Biochemist: The target is a DUF4248 domain-containing protein from Bacteroides, possibly just one domain of it: MEEKFKPKSYSKTELSRKYNPHLCDRSAQRTLMKWIEHNKELSEQLICTGFSKMDRLFTPRQVQLIVSFLGEP

The starting design is a 72-residue minibinder: GEEEDSDLTAEEIKEKLREVKKEMKELAREYIEKKKAGGGKDSDEEDEDYIDKLVSIKDRKMKLRKKLKKLS

Modelled complex:
Amino acid sequence: MEEKFKPKSYSKTELSRKYNPHLCDRSAQRTLMKWIEHNKELSEQLICTGFSKMDRLFTPRQVQLIVSFLGEP
Amino acid sequence: GEEEDSDLTAEEIKEKLREVKKEMKELAREYIEKKKAGGGKDSDEEDEDYIDKLVSIKDRKMKLRKKLKKLS
Repeated sequence: MEEKFKPKSYSKTELSRKYNPHLCDRSAQRTLMKWIEHNKELSEQLICTGFSKMDRLFTPRQVQLIVSFLGEP
Repeated sequence: GEEEDSDLTAEEIKEKLREVKKEMKELAREYIEKKKAGGGKDSDEEDEDYIDKLVSIKDRKMKLRKKLKKLS
């Protein structure tokens, strides 16, 4: 059975690695954050959920929001 | 270019999304091969070029997905 993505809480590092498993942690996180920043609707909605760049974790709600715009990893 | 984006059917958008997905996979393969050929160097400048390409492709993918949602 292939590993299925679960919409739960993930750290920035964990989620970034799922989207870009071949990049180092720094580059994977940078890519994910750039993808979010380039999507103005996603960025605005994330901010509305209380997201801060200083947060180390995405809540399950924030993960579902990201996946709805960017697609599953 | 042509103005096909405004007149695309859902099927045509799905086909373009498959092509974008393939393009992303090819870019990832190219990056891995480049890293192996460079002796595994950890270069921010090489990663930055790859990151910029990933962002550009993702942006195009998201625009197509948004159009597909509007048609459904």

Where do they meet?

Structural biologist: The binder's second helix lies along target Ser27, Thr31, Lys34, Trp35 and His38 and reaches Phe69 and Leu70. Its first helix meets the target loop carrying His22 and Leu23. All structures and binding changes here are computed predictions, unconfirmed by measurement.

Biochemist: The first variant is Leu54Pro/Asp59Asn/Arg65Lys/Lys66Gly. In that order, the original residues contact target Thr31 and Trp35, graze His38, hydrogen-bond to Phe69's backbone and pair with Glu41. Estimate whether it improves, impairs or maintains binding.

Structural biologist: Likely impairs, severely, and no reliable complex emerges. Proline and glycine both tend to destabilize helices, though no single mutation can be blamed.

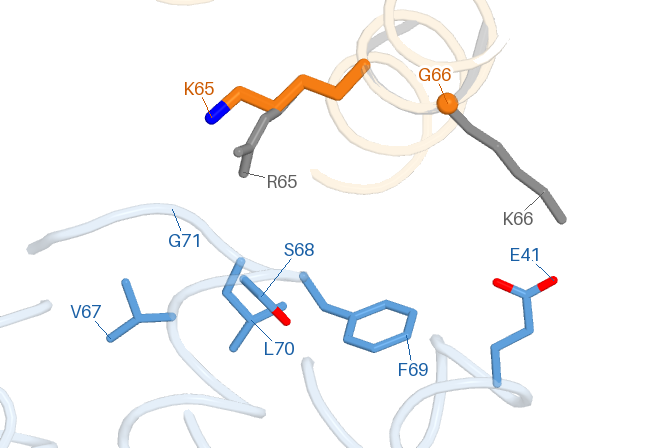
Arg65Lys/Lys66Gly overlaid on the earlier pose near target Glu41, Phe69 and Leu70, with old side chains gray, new ones orange and target residues blue. The close-ups each come from a single predicted structure, whose polar contacts are dashed; the description keeps to bonds found in a majority of the models.

Biochemist: Binder Met24 just brushes target Trp35. Would Met24Glu tighten or loosen the grip?

Structural biologist: Loosen it, the prediction says, leaving the placement uncertain. A charge may be poorly tolerated beside that aromatic ring.

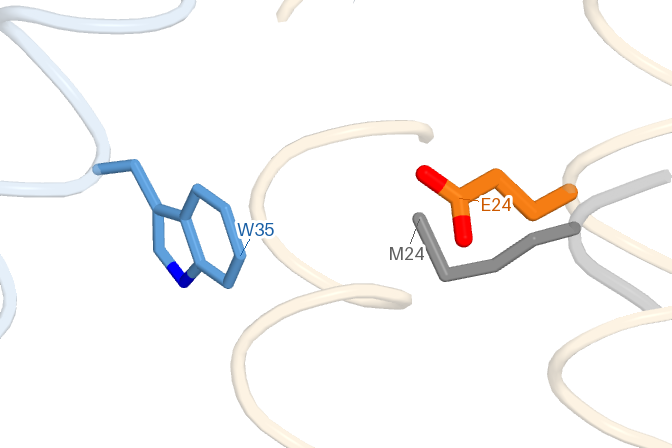
Met24Glu beside target Trp35.

Biochemist: Binder Asp47 rests against target Ser27 and hydrogen-bonds to it. Is binding preserved with Asp47Lys?

Structural biologist: No, predicted binding drops sharply, with no dependable pose. Lysine cannot accept that hydrogen bond, and nearby target Arg30 may repel it.

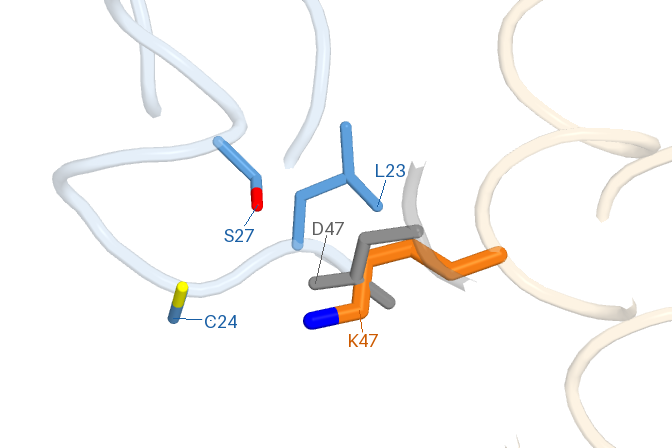
Asp47Lys with target Leu23, Cys24 and Ser27.

Biochemist: Take Ile51Thr/Leu54Phe/Lys58Ile/Asp59Tyr. Ile51 lies against target Ser27, Thr31 and Lys34, Leu54 against Thr31, and Lys58 against Trp35 and Leu70, while Asp59 skims His38. What is your estimate?

Structural biologist: It likely impairs binding badly, and the docking becomes unreliable. Reshaping so much of the central face probably spoils the fit, but the individual effects are inseparable.

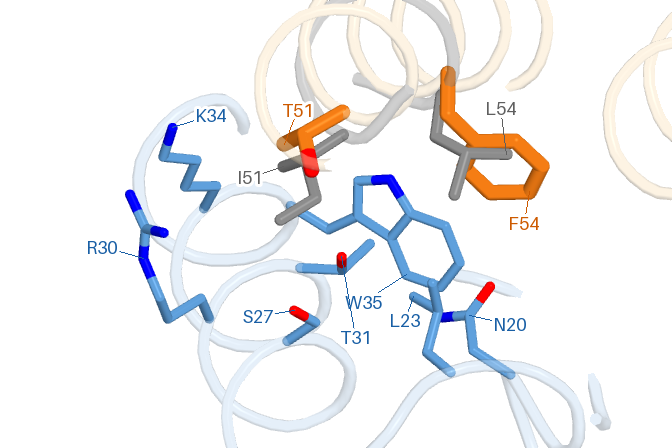
Ile51Thr/Leu54Phe overlaid on the earlier pose near target Ser27, Thr31, Lys34 and Trp35.

Biochemist: Binder Ser56 has no lasting target contact. Would Ser56Ala tighten or loosen the grip?

Structural biologist: Neither, likely. Alanine also stays clear of the target, so the starting design remains the current lead.

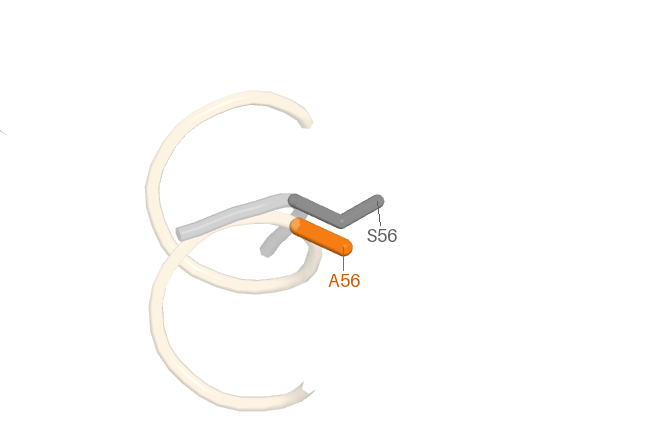
Ser56Ala, with no target residue close enough to draw.

Biochemist: Binder Val55 nestles against target Lys34, Trp35 and His38. Does Val55Ala preserve binding?

Structural biologist: No, it's predicted to weaken, and the pose becomes doubtful. Alanine is probably too small to fill the space among those side chains.

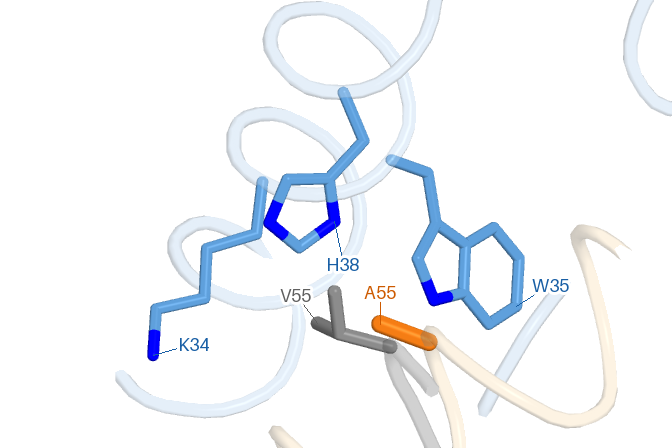
Val55Ala with target Lys34, Trp35 and His38.

Biochemist: Back to Asp47, the partner of target Ser27. Estimate the effect of Asp47Tyr.

Structural biologist: It likely impairs binding greatly, with no credible docking. Tyrosine, like lysine, removes the carboxylate, which suggests that this spot favors an acid.

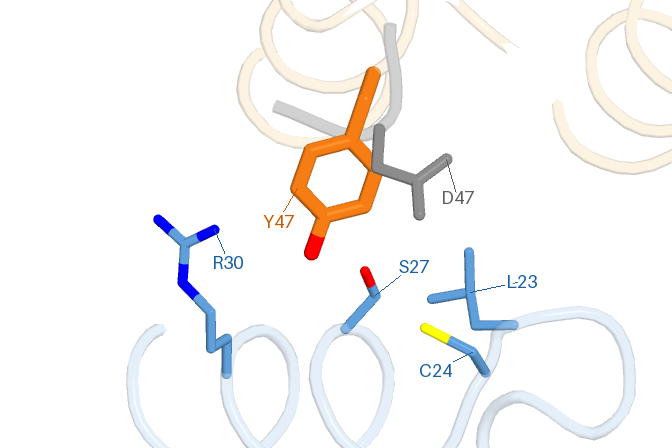
Asp47Tyr overlaid on the earlier pose near target Leu23, Cys24, Ser27 and Arg30.

Biochemist: In the binder, Tyr50 touches target Leu23, Ile51 sits by Thr31, Asp52 pairs with Lys34, and Arg65 bonds to Phe69's backbone. Would Tyr50Phe/Ile51Tyr/Asp52Asn/Arg65Ala tighten or loosen the grip?

Structural biologist: Loosen it considerably, by prediction, and no convincing complex forms. Crowding at 51 or lost polar contacts could each contribute.

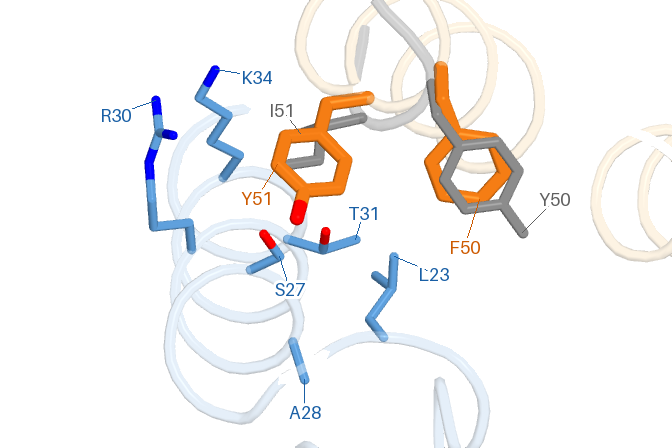
Tyr50Phe/Ile51Tyr overlaid on the earlier pose near target Leu23, Ser27, Thr31 and Lys34.

Biochemist: Binder Lys58 lies across target Trp35 and Leu70 and hydrogen-bonds to the Leu70 backbone. Is binding preserved with Lys58Arg?

Structural biologist: No, expected binding falls steeply, and the placement is unresolved. The charge is unchanged, so shape probably matters: arginine's broad, flat tip may not fit where lysine's amine does.

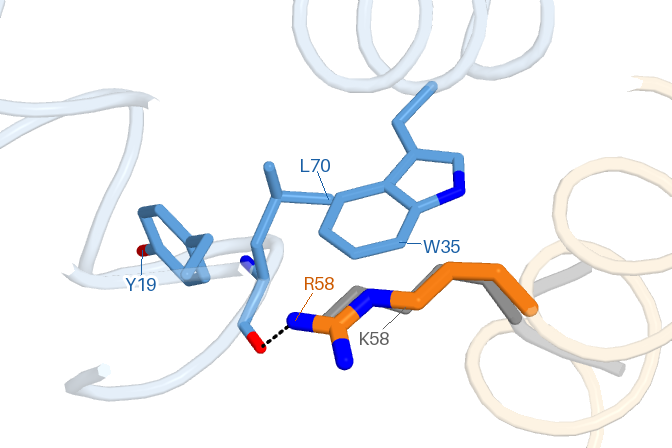
Lys58Arg with target Tyr19, Trp35 and Leu70.

Biochemist: Ala28, on the binder's first helix, makes no steady contact. Does Ala28Lys improve, impair or maintain binding?

Structural biologist: Likely improves. Lys28 reaches target His22, and binder Tyr50 now also leans on that histidine and hydrogen-bonds to it. The longer side chain seems to help secure the target loop. This becomes the current lead.

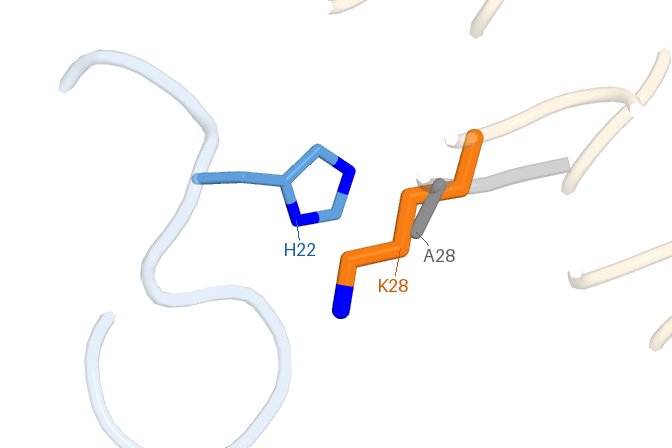
Ala28Lys beside target His22.

Biochemist: On that lead, consider Lys28Glu/Asp44Pro/Tyr50Met/Val55Ala. Lys28 and Tyr50 hold target His22, Asp44 pairs with target Arg26, and Val55 sits against Trp35. Tighter or looser?

Structural biologist: Much looser in the prediction, without a trustworthy pose. Val55Ala was already unfavorable alone, and disturbing the His22 contacts may add to the loss.

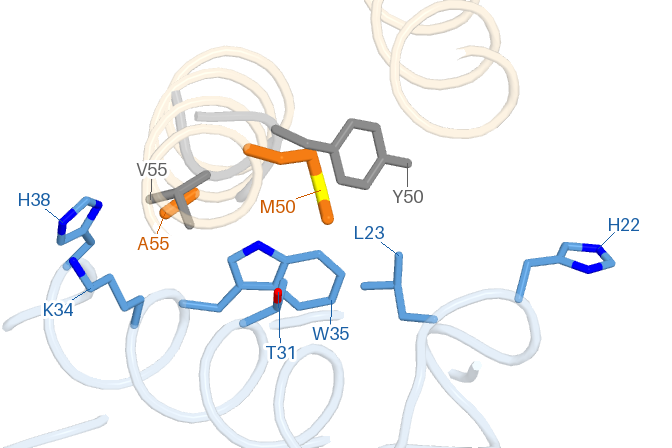
Tyr50Met/Val55Ala with target His22, Leu23, Lys34, Trp35 and His38.

Biochemist: Binder Lys69 only grazes target Ser68. Is binding preserved with Lys69Arg?

Structural biologist: Yes, it's predicted to be essentially preserved. Arginine finds no stable partner, and the original contact was marginal anyway. The current lead stands.

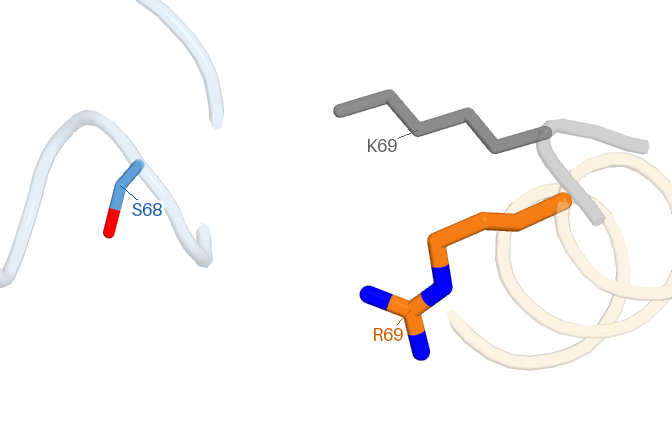
Lys69Arg near target Ser68.

Biochemist: Binder Leu54 presses against target Thr31. Estimate what Leu54Ile does.

Structural biologist: It likely impairs binding heavily, leaving no well-defined complex. Isoleucine is the same size but branches closer to the backbone, so the fit here appears to depend on exact shape.

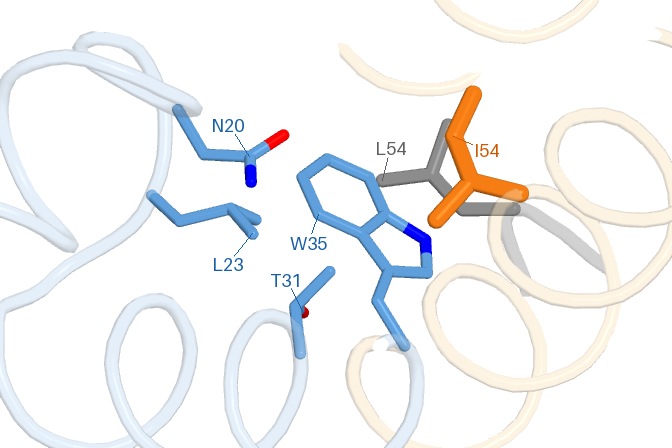
Leu54Ile with target Asn20, Leu23, Thr31 and Trp35.

Biochemist: Next is Glu26Arg/Asp47Glu/Tyr50His/Lys61Tyr. Binder Glu26 and Lys61 have no steady partners, Asp47 bonds to target Ser27, and Tyr50 contacts His22 and Leu23. Would it tighten or loosen the grip?

Structural biologist: Tighten it greatly, according to the prediction, making this the current lead. Tyr61 settles against target Leu70 and Gly71. Glu47 keeps the Ser27 hydrogen bond, and His50 keeps the one to His22, though not tyrosine's packing. Binder Arg26 makes no steady contact.

Elsewhere, binder Lys28 gains hydrogen bonds to target Asn20 and the Tyr19 backbone, and Met62 meets target Asn39. Binder Tyr31 loses target Leu23, and Asp52 loses its salt bridge to Lys34. The added aromatic packing is a plausible contributor, but no mutation is isolated.

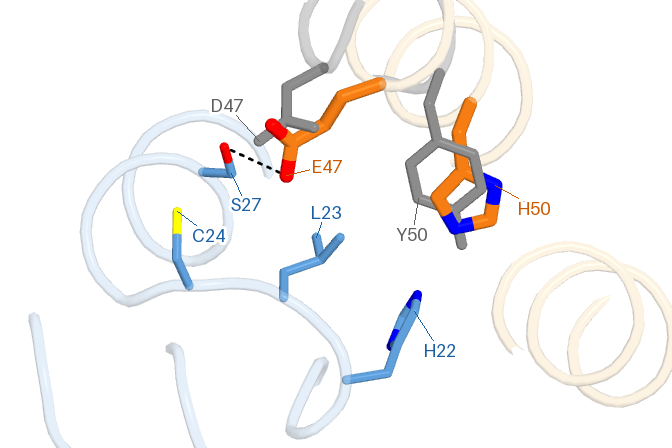
Asp47Glu/Tyr50His with target His22, Leu23, Cys24 and Ser27.

Biochemist: Binder Asp59 is in faint contact with target His38. Does Asp59Met preserve binding?

Structural biologist: Yes, predicted binding is about the same. Methionine does rest on His38, but that contact apparently adds little, and the mutation is not kept.

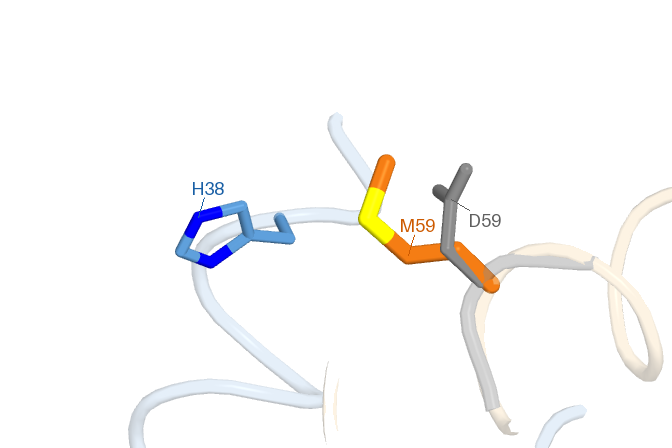
Asp59Met beside target His38.

Biochemist: In the current lead, Lys69 hydrogen-bonds to the backbone of target Ser68. What is your estimate for Lys69Arg here?

Structural biologist: Likely maintains binding. Arginine gives up that bond and merely brushes target Glu41 and Phe69, suggesting that this peripheral position matters little. Lysine stays.

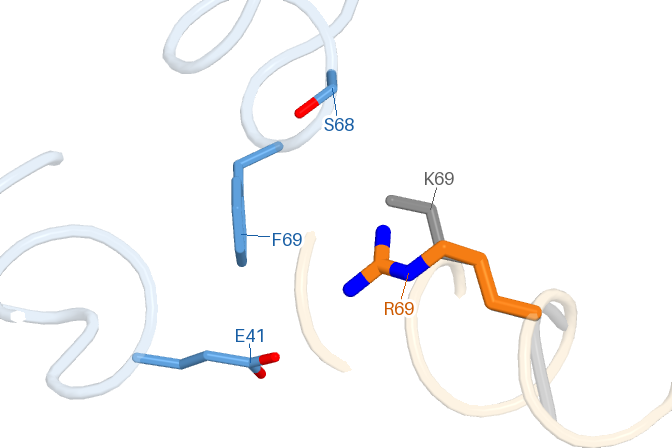
Lys69Arg with target Glu41, Ser68 and Phe69.

Biochemist: Asp42, in the binder's loop, has no persistent target contact. Would Asp42Val tighten or loosen the grip?

Structural biologist: Tighten it, in the prediction, so this becomes the current lead. Valine has no steady partner either, although binder Tyr31 regains target Leu23. Any effect seems indirect, and the contacts don't explain how it arises.

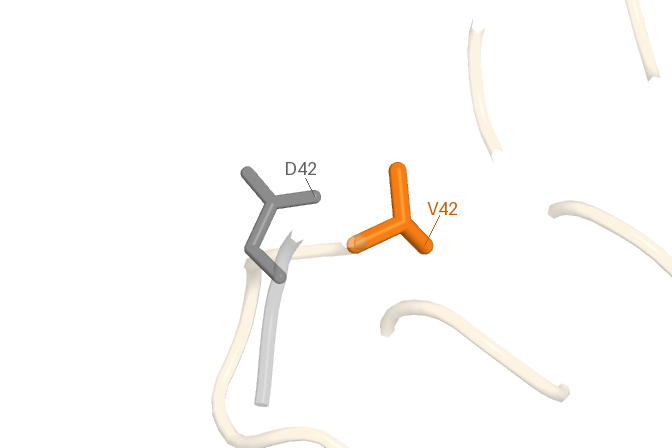
Asp42Val, with no target residue close enough to draw.

Biochemist: Lys22, on the binder's first helix, also lacks a steady contact. Is binding preserved with Lys22Ala?

Structural biologist: Yes, it's expected to be essentially unchanged, probably because alanine is likewise outside the interface. The current lead stays.

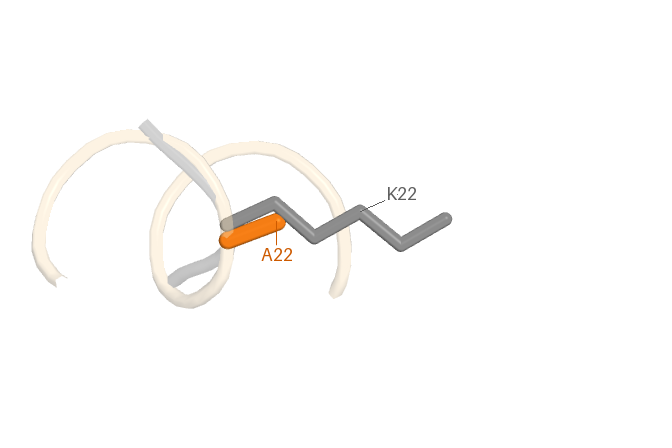
Lys22Ala, with no target residue close enough to draw.

Biochemist: Which design comes out best overall?

Structural biologist: The one carrying Glu26Arg/Ala28Lys/Asp42Val/Asp47Glu/Tyr50His/Lys61Tyr. It is predicted to bind far better than the start, with a confidently modelled interface. Its sequence is: GEEEDSDLTAEEIKEKLREVKKEMKRLKREYIEKKKAGGGKVSDEEEEDHIDKLVSIKDRYMKLRKKLKKLS

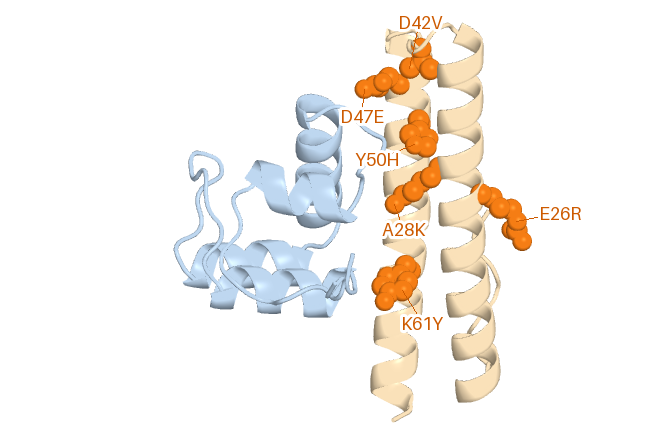
The final complex, with the target pale blue, the binder pale orange and side chains that differ from the start as orange spheres.

Biochemist: So what does this target want from a binder?

Structural biologist: The predictions favor a closely fitted helical face around target Thr31, Lys34, Trp35 and Leu70. On the binder, that means leucine at 54, valine at 55 and lysine at 58, whose amine reaches the Leu70 backbone. Ile51 and Met62 flank them with nonpolar contacts, though neither was changed alone.

Toward the target's His22 loop, they favor lysine at binder position 28, supported by Tyr31, Ile32 and a hydrogen-bonding ring at 50. Position 47 suits an acid facing target Ser27. The best design also has Tyr61 against target Leu70 and Gly71, and salt bridges from Glu48 to target Arg30 and from Lys66 to target Glu41. Valine is favored at 42 for unclear reasons.

The predictions argue against lysine or tyrosine at 47, glutamate at 24, shrinking Val55, and even seemingly conservative swaps at 54 and 58. Binder positions 22, 56, 59 and 69 tolerate the single changes tried, with no clear predicted gain.